A nanobody against a bacterial polyvalent protein-associated domain

The target is a bacterial large polyvalent protein-associated domain-containing protein, or possibly one domain of it: MDDILNKDERFRYMLLDRMRTDCEYYLGNGGRNARELWAGDEQLQIEYMVALYNSFDEDSKPQWLTLDEIYEFKELMCDNSYK

The starting design is a 126-residue nanobody: QVQLQESGGGLVQAGGSLTLSCAVSGLNIRTSRMGWFRQAPGKEREFVAAIFGVSDRTYYTDSVKGRFTISRDNAKNTVFLQMNSLKPEDTAVYYCAAAPYRLRDVEISLSEVDYWGQGTQVTVSS

Predicted structure:
């Protein structure tokens, strides 16, 4: 966890965007296969995404992802009722 | 195998209402973009409405906004289209459609649809 948070801002934006794309694929055409996730695990993916999102100052938050949207991924990916 | 079965079509006078249903088997409608398309004679199939996400986000083509309401019953794995204030130009075969999840961009393009129903006819008389 801490090693990705210590990366520069550009790296953290790119990683968070990659992880967002991975979640969409996982839920869409990816067959809910955890291998499609950067973290390799649904819960860990969400934990990293929340940590990355919160690592940005308020005026530096990405415009292409909100915390509510990360929690939508959490519900769809991690809750057994969606499986 | 995925099956989408529409029902509820029929003949109705202008200004009237109909409710369409789409019973789905073989996929979980909560994790898909579910939608309705329609095809009038001599025209291309066009997007009408979509619903998806945990909060039932909805999107409508401009010509039906305020008149049509898409909804779903996740426990019954069924999607609905409530059509009010119907006009003769709403006359078409209506198709239920399923497309892969997306976080944003709620409209469904024809090329994104993985599964179609067989369609149900809606005819709106003057």

Residues are numbered sequentially along each chain, not by an antibody scheme. All structures and binding effects here come from computation, and none is an experimental observation.

The site is mostly helical. It combines the target's acidic Glu24, Glu69, Glu72 and Glu75 with its hydrophobic Leu27, Trp64, Leu65, Phe73, Leu76 and Tyr82. The nanobody's first binding loop, CDR1, lies against Tyr82, while CDR2 covers Glu72, Glu75 and Leu76. CDR3 stretches from the target's Gly28 and Asn29 across Phe73 to Trp64 and Glu69. Mutations are all in the nanobody, and each variant is built on and compared with the working design, the best so far.

The first variant combines Thr31→Ser in CDR1 with Val54→Thr in CDR2 and is predicted to bind more tightly. Thr31 rested against the target's Tyr82, whereas serine hydrogen-bonds to that residue's backbone. Thr54 keeps valine's contacts with the target's Glu72, Glu75, Leu76 and Tyr82, and adds side-chain and backbone hydrogen bonds to Glu72. Threonine has nearly valine's shape but carries a hydroxyl, which plausibly suits this partly acidic patch. The nanobody's Asn28 also gains a hydrogen bond to the backbone of the target's Ser81. This comparison cannot divide the credit, and both mutations enter the working design.

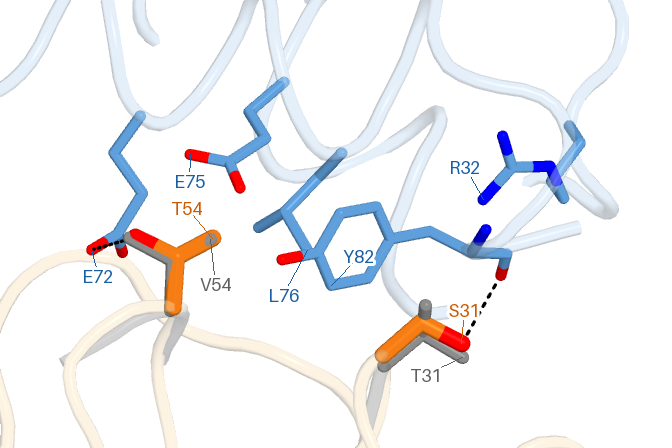
Val54→Thr and Thr31→Ser near the target's Glu72, Leu76 and Tyr82, with old side chains gray, new ones orange and target residues blue. Each close-up shows one of several predicted models, with close polar atoms joined by dashes; the text goes by what most predictions agree on, which may be fewer bonds.

Tyr101→Lys, in CDR3, is predicted to diminish binding greatly. The tyrosine lies against the target's Leu27, Phe73 and Leu76 and hydrogen-bonds to Glu72. With lysine, the complex cannot be modelled reliably. A positive charge may look attractive on an acidic target, but this spot is largely hydrophobic and probably needs the ring's broad surface.

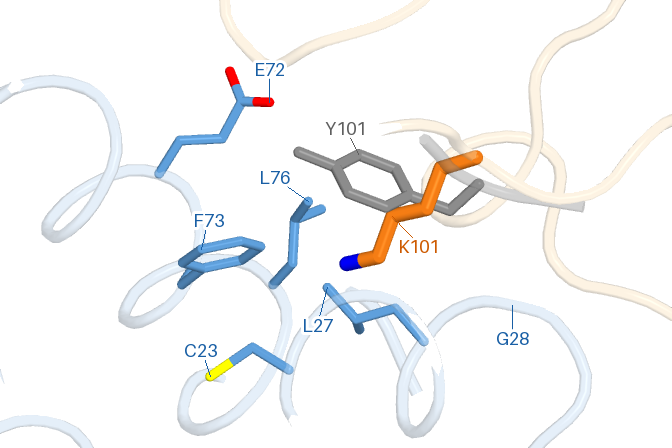
Tyr101→Lys overlaid on the earlier design's pose, with the target's Leu27, Glu72, Phe73 and Leu76.

A variant pairing Leu103→Phe with Arg104→His in CDR3 is predicted to bind much more weakly. Leu103 touches the target's Glu24, Glu69 and Phe73, and its backbone hydrogen-bonds to Glu24. Arg104 leans on the target's Trp64 and forms a salt bridge with Glu69. No dependable pose emerges for the variant. Histidine is shorter and mostly uncharged, so it would struggle to keep that bridge, but this pair alone cannot show which mutation is responsible.

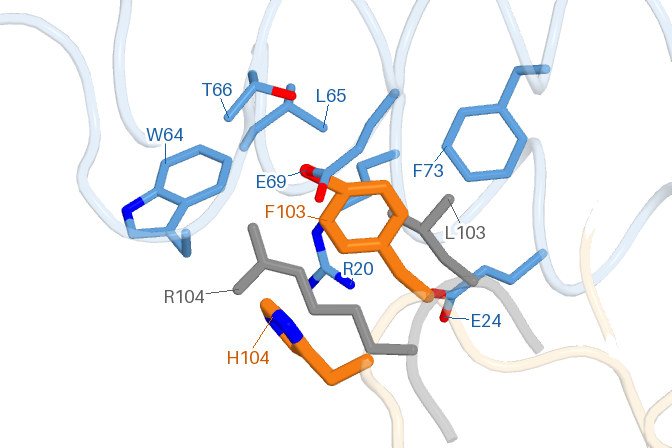
Leu103→Phe and Arg104→His beside the target's Glu24, Trp64, Glu69 and Phe73.

Together, Arg30→Lys in CDR1 and Gly53→His in CDR2 are predicted to diminish binding sharply. Lysine preserves arginine's contact with the target's Tyr82. Gly53 only grazed the target's Glu72, while histidine reaches Leu76. However, the nanobody's Ser31 loses its hydrogen bond to Tyr82, and Thr54 loses its backbone bond to Glu72 and its contact with Glu75. A bulky side chain in place of glycine may displace the loop, though the lysine could also contribute.

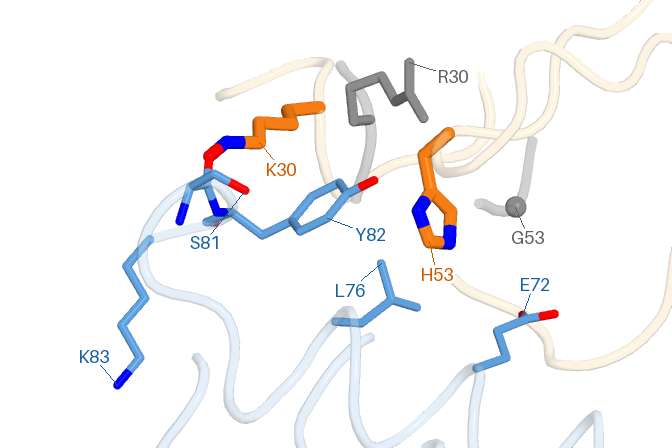
Arg30→Lys and Gly53→His with the target's Glu72, Leu76 and Tyr82.

With the reversion Thr54→Val and with Arg104→Lys, the nanobody is predicted to bind far more weakly. Valine covers the same target residues as threonine but gives up the hydrogen bonds to Glu72. Lys104 keeps the salt bridge to the target's Glu69 and hydrogen-bonds to the backbone of Trp64, yet loses arginine's close packing against both. The nanobody's Tyr101 also slips off the target's Phe73.

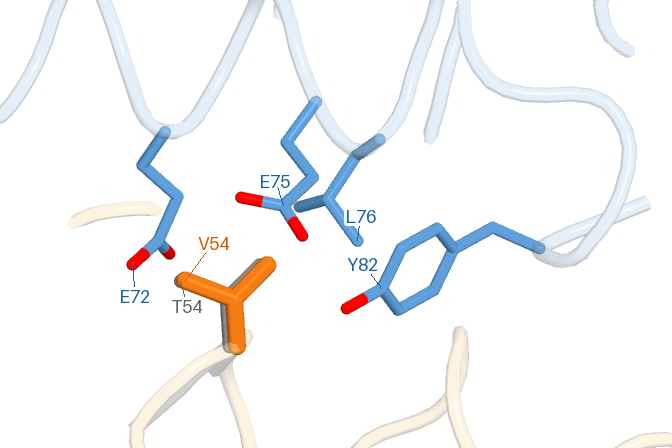
Thr54→Val among the target's Glu72, Glu75, Leu76 and Tyr82.

Arg104→Lys alone is predicted to diminish binding. The salt bridge and the contact with the target's Trp64 survive, but packing against Glu69 is lost, as is the nanobody's Ser31 hydrogen bond to Tyr82. Charge seems not to be enough, and arginine's broad, flat guanidinium group may fit better. The predicted loss is smaller than in the previous variant, which suggests that threonine at 54 is valuable in its own right.

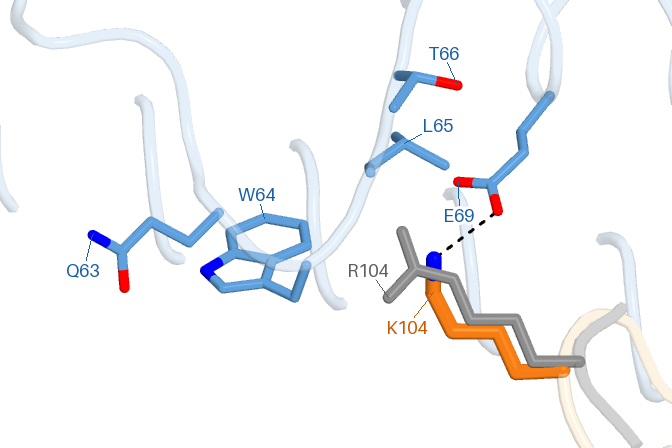
Arg104→Lys next to the target's Trp64 and Glu69.

The CDR3 pair Leu103→Tyr and Asp114→Arg is predicted to bind more weakly. Tyrosine keeps leucine's contacts, extends to the target's Arg20 and Leu65, and hydrogen-bonds to Glu69 and the backbone of Trp64. Arg114 hydrogen-bonds to the target's Asn29, which aspartate scarcely reached. Meanwhile, the nanobody's Pro100 leaves Asn29 and Tyr101 loses its bond to Glu72. The contacts do not readily explain the outcome. Polar groups must shed water to bind, so new hydrogen bonds need not bring a net gain, and either mutation could be at fault.

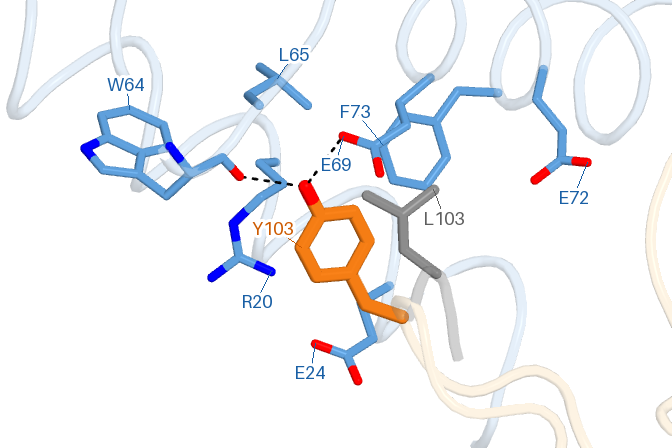
Leu103→Tyr among the target's Arg20, Glu24, Trp64, Leu65, Glu69 and Phe73.

Combining Gly53→Arg with Arg104→Gln is predicted to diminish binding severely. The model cannot place this variant with any assurance. Neutral glutamine cannot replace the salt bridge to the target's Glu69, and arginine adds considerable bulk where glycine just brushed Glu72. Either could account for the result.

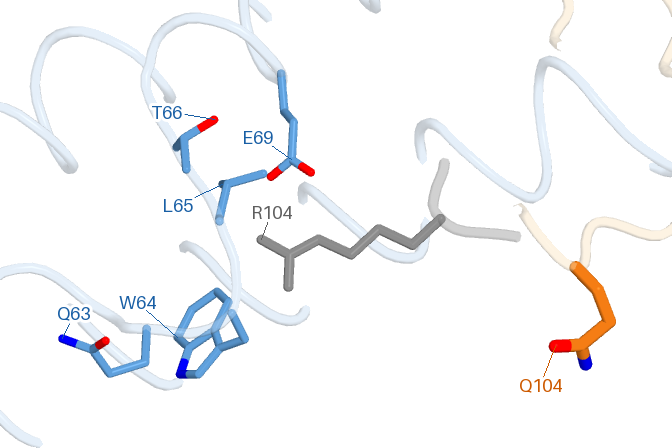
Arg104→Gln superimposed on the earlier design's pose, near the target's Trp64 and Glu69.

The Leu103→Ile variant is predicted to bind more weakly. Isoleucine keeps the backbone hydrogen bond to the target's Glu24 and still touches Glu69 and Phe73, but its packing shifts from Glu24 to Glu72. The nanobody's Pro100 lifts off the target's Gly28 and Asn29, and Thr54 trades its backbone bond to Glu72 for a hydrogen bond to Glu75. Isoleucine branches closer to the backbone than leucine does, which may reshape CDR3.

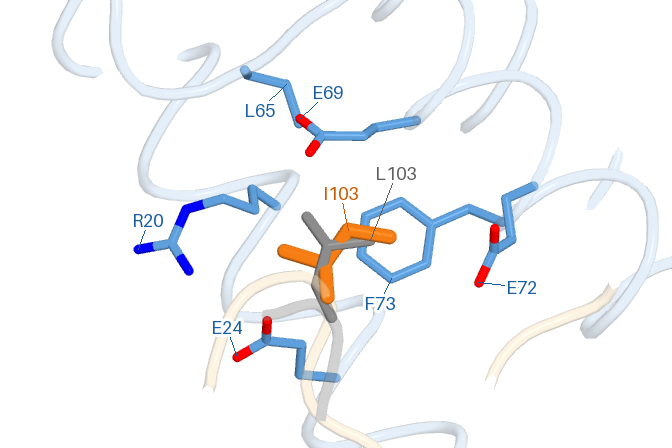
Leu103→Ile with the target's Glu24, Glu69, Glu72 and Phe73.

Leu103→Phe together with Arg104→Leu is predicted to bind much more weakly. The resulting pose is too uncertain for its contacts to be read. Leucine at 104 could offer hydrophobic surface to the target's Trp64, but it has no charge for Glu69. Once again, two simultaneous changes leave the cause open.

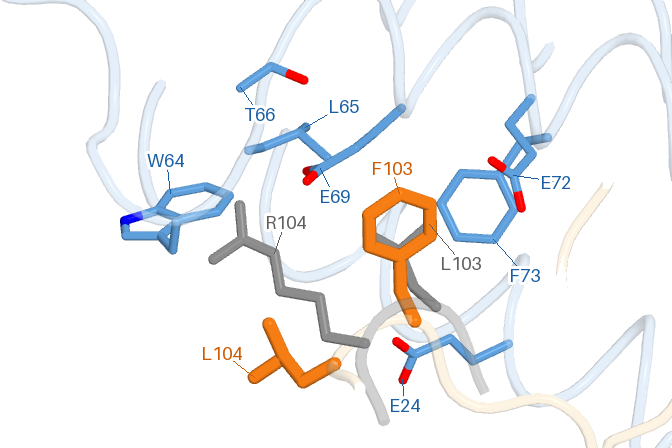
Leu103→Phe and Arg104→Leu near the target's Trp64, Leu65, Glu69 and Phe73.

Asn28→Tyr in CDR1, combined with Pro100→Ala in CDR3, is predicted to diminish binding greatly. The nanobody's Asn28 hydrogen-bonds to the backbone of the target's Ser81 and Lys83 and touches Tyr82, while Pro100 sits against the target's Gly28 and Asn29. The variant has no trustworthy placement. Tyrosine lacks asparagine's compact amide and alanine lacks proline's rigidity, so both loops may suffer.

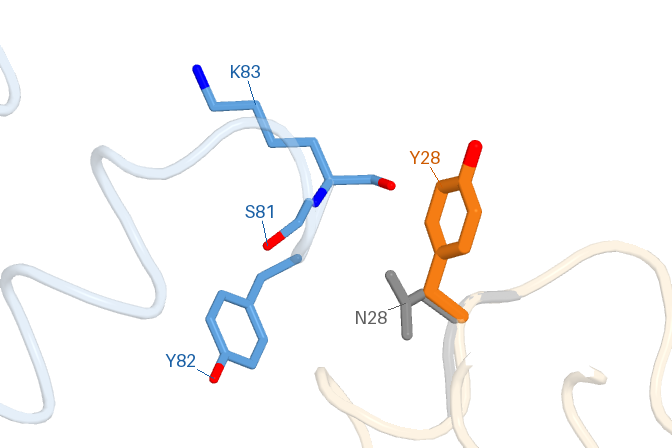
Asn28→Tyr laid over the earlier design's pose, beside the target's Ser81, Tyr82 and Lys83.

On its own, Leu103→Phe is predicted to boost binding. Phenylalanine retains leucine's backbone hydrogen bond and its contacts with the target's Glu24, Glu69 and Phe73, and also reaches Arg20 and Leu65. The ring appears to fill this space more fully, with no hydroxyl to bury as tyrosine had. Elsewhere in the nanobody, Arg30 gains a hydrogen bond to the target's Ser81 and Phe52 settles against Leu76, while Tyr101 gains contact with Glu24 but loses its bond to Glu72. Phe103 joins the working design. The earlier losses with Phe103 now point to the histidine and leucine that replaced Arg104.

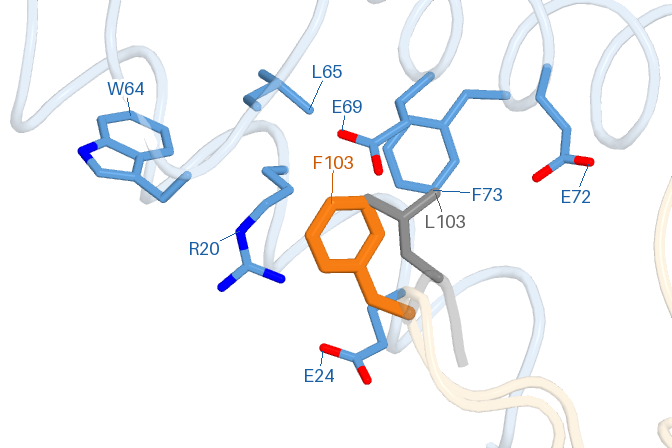
Leu103→Phe among the target's Arg20, Glu24, Leu65, Glu69 and Phe73.

The CDR2 variant Phe52→Tyr is predicted to bind far more weakly. Phe52 rests against the target's Leu76, and adding just a hydroxyl leaves the model without a reliable complex. That group may be crowded or lack a polar partner, or it may disturb the nanobody's own loops.

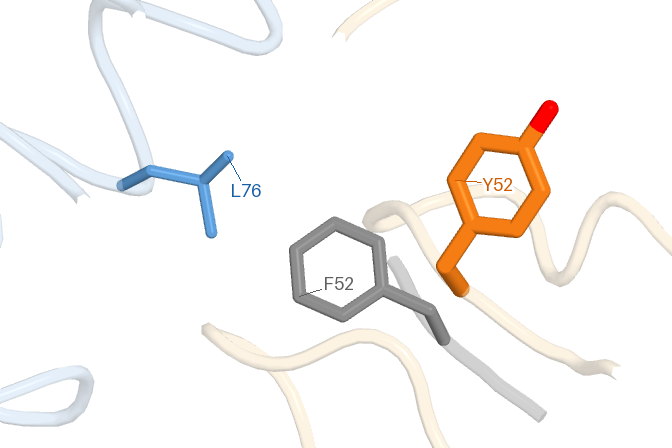
Phe52→Tyr beside the target's Leu76.

Asn28→Tyr by itself is predicted to diminish binding sharply. No credible pose is found once the amide that bonds to the backbone of the target's Ser81 and Lys83 is gone. This mutation could therefore explain the earlier result with Pro100→Ala, leaving the importance of the proline unresolved.

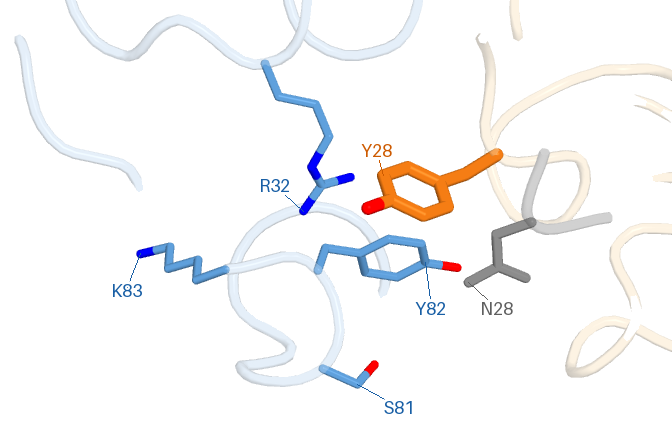
Asn28→Tyr with the target's Ser81, Tyr82 and Lys83.

With Arg102→Asn in CDR3, the nanobody is predicted to bind much more weakly. Arg102 makes only glancing contact with the target's Glu24, yet the variant's placement becomes uncertain. Direct contacts do not explain this. The arginine may support the loop's shape or provide longer-range attraction to the acidic surface.

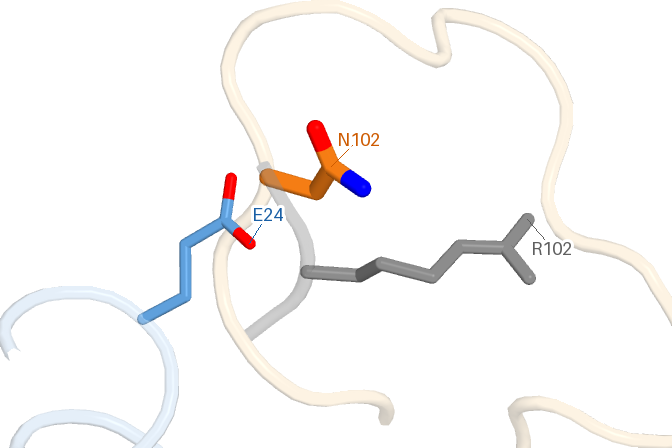
Arg102→Asn near the target's Glu24.

Asn28→Pro is predicted to diminish binding greatly. As with tyrosine, no dependable pose results. Proline cannot donate hydrogen bonds to the backbone of the target's Ser81 and Lys83, and it also constrains CDR1. Similar outcomes from such different replacements suggest that the asparagine's amide is what matters.

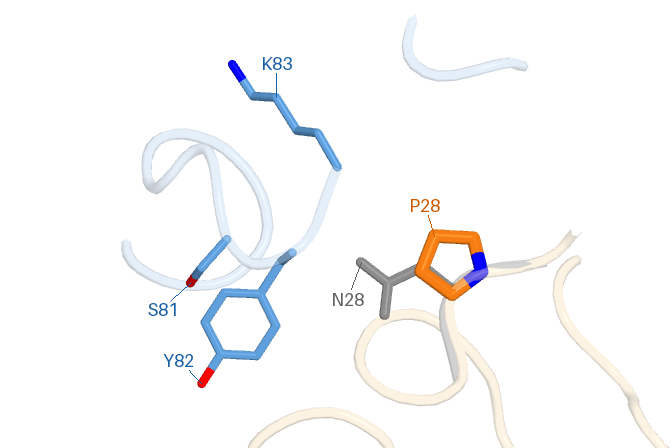
Asn28→Pro overlaid on the earlier design's pose, with the target's Ser81, Tyr82 and Lys83.

The best design overall carries Thr31→Ser, Val54→Thr and Leu103→Phe. It is predicted to bind much more tightly than the starting design, although confidence in its modelled interface is only moderate.

Its sequence is: QVQLQESGGGLVQAGGSLTLSCAVSGLNIRSSRMGWFRQAPGKEREFVAAIFGTSDRTYYTDSVKGRFTISRDNAKNTVFLQMNSLKPEDTAVYYCAAAPYRFRDVEISLSEVDYWGQGTQVTVSS

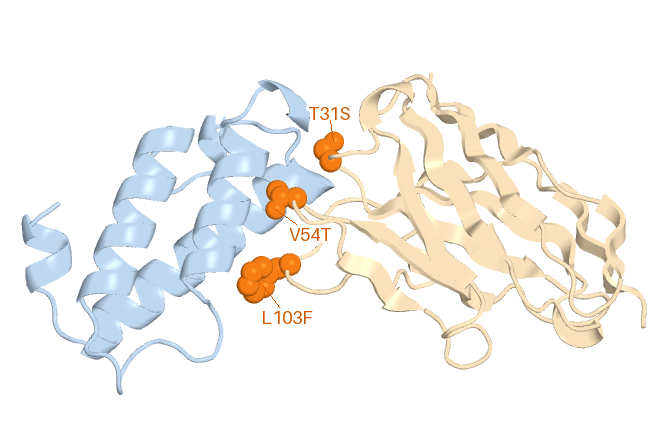
The whole final complex, with the target pale blue, the nanobody pale orange and the side chains that differ from the start as orange spheres.

Against this target, the predictions favor aromatic rings over the hydrophobic patches: the nanobody's Tyr101 on Leu27, Phe73 and Leu76, Phe103 against Leu65 and Phe73, and Phe52 on Leu76. At the acidic residues, they favor Arg104 bridging to Glu69 while resting on Trp64, and Thr54 hydrogen-bonding to Glu72, where Arg57 also keeps an untested salt bridge. At the target's C-terminal end, they favor small polar side chains that bond to its backbone, chiefly Asn28, with Ser31 supported only alongside Thr54.

The predictions argue against lysine at 101, isoleucine at 103, tyrosine at 52, tyrosine or proline at 28, asparagine at 102 and every replacement tried for Arg104. Bulk at 53 also looks risky, though it was never tested alone. Overall, they favor side chains matched to the local shape and polarity over simply adding positive charge or hydrogen bonds.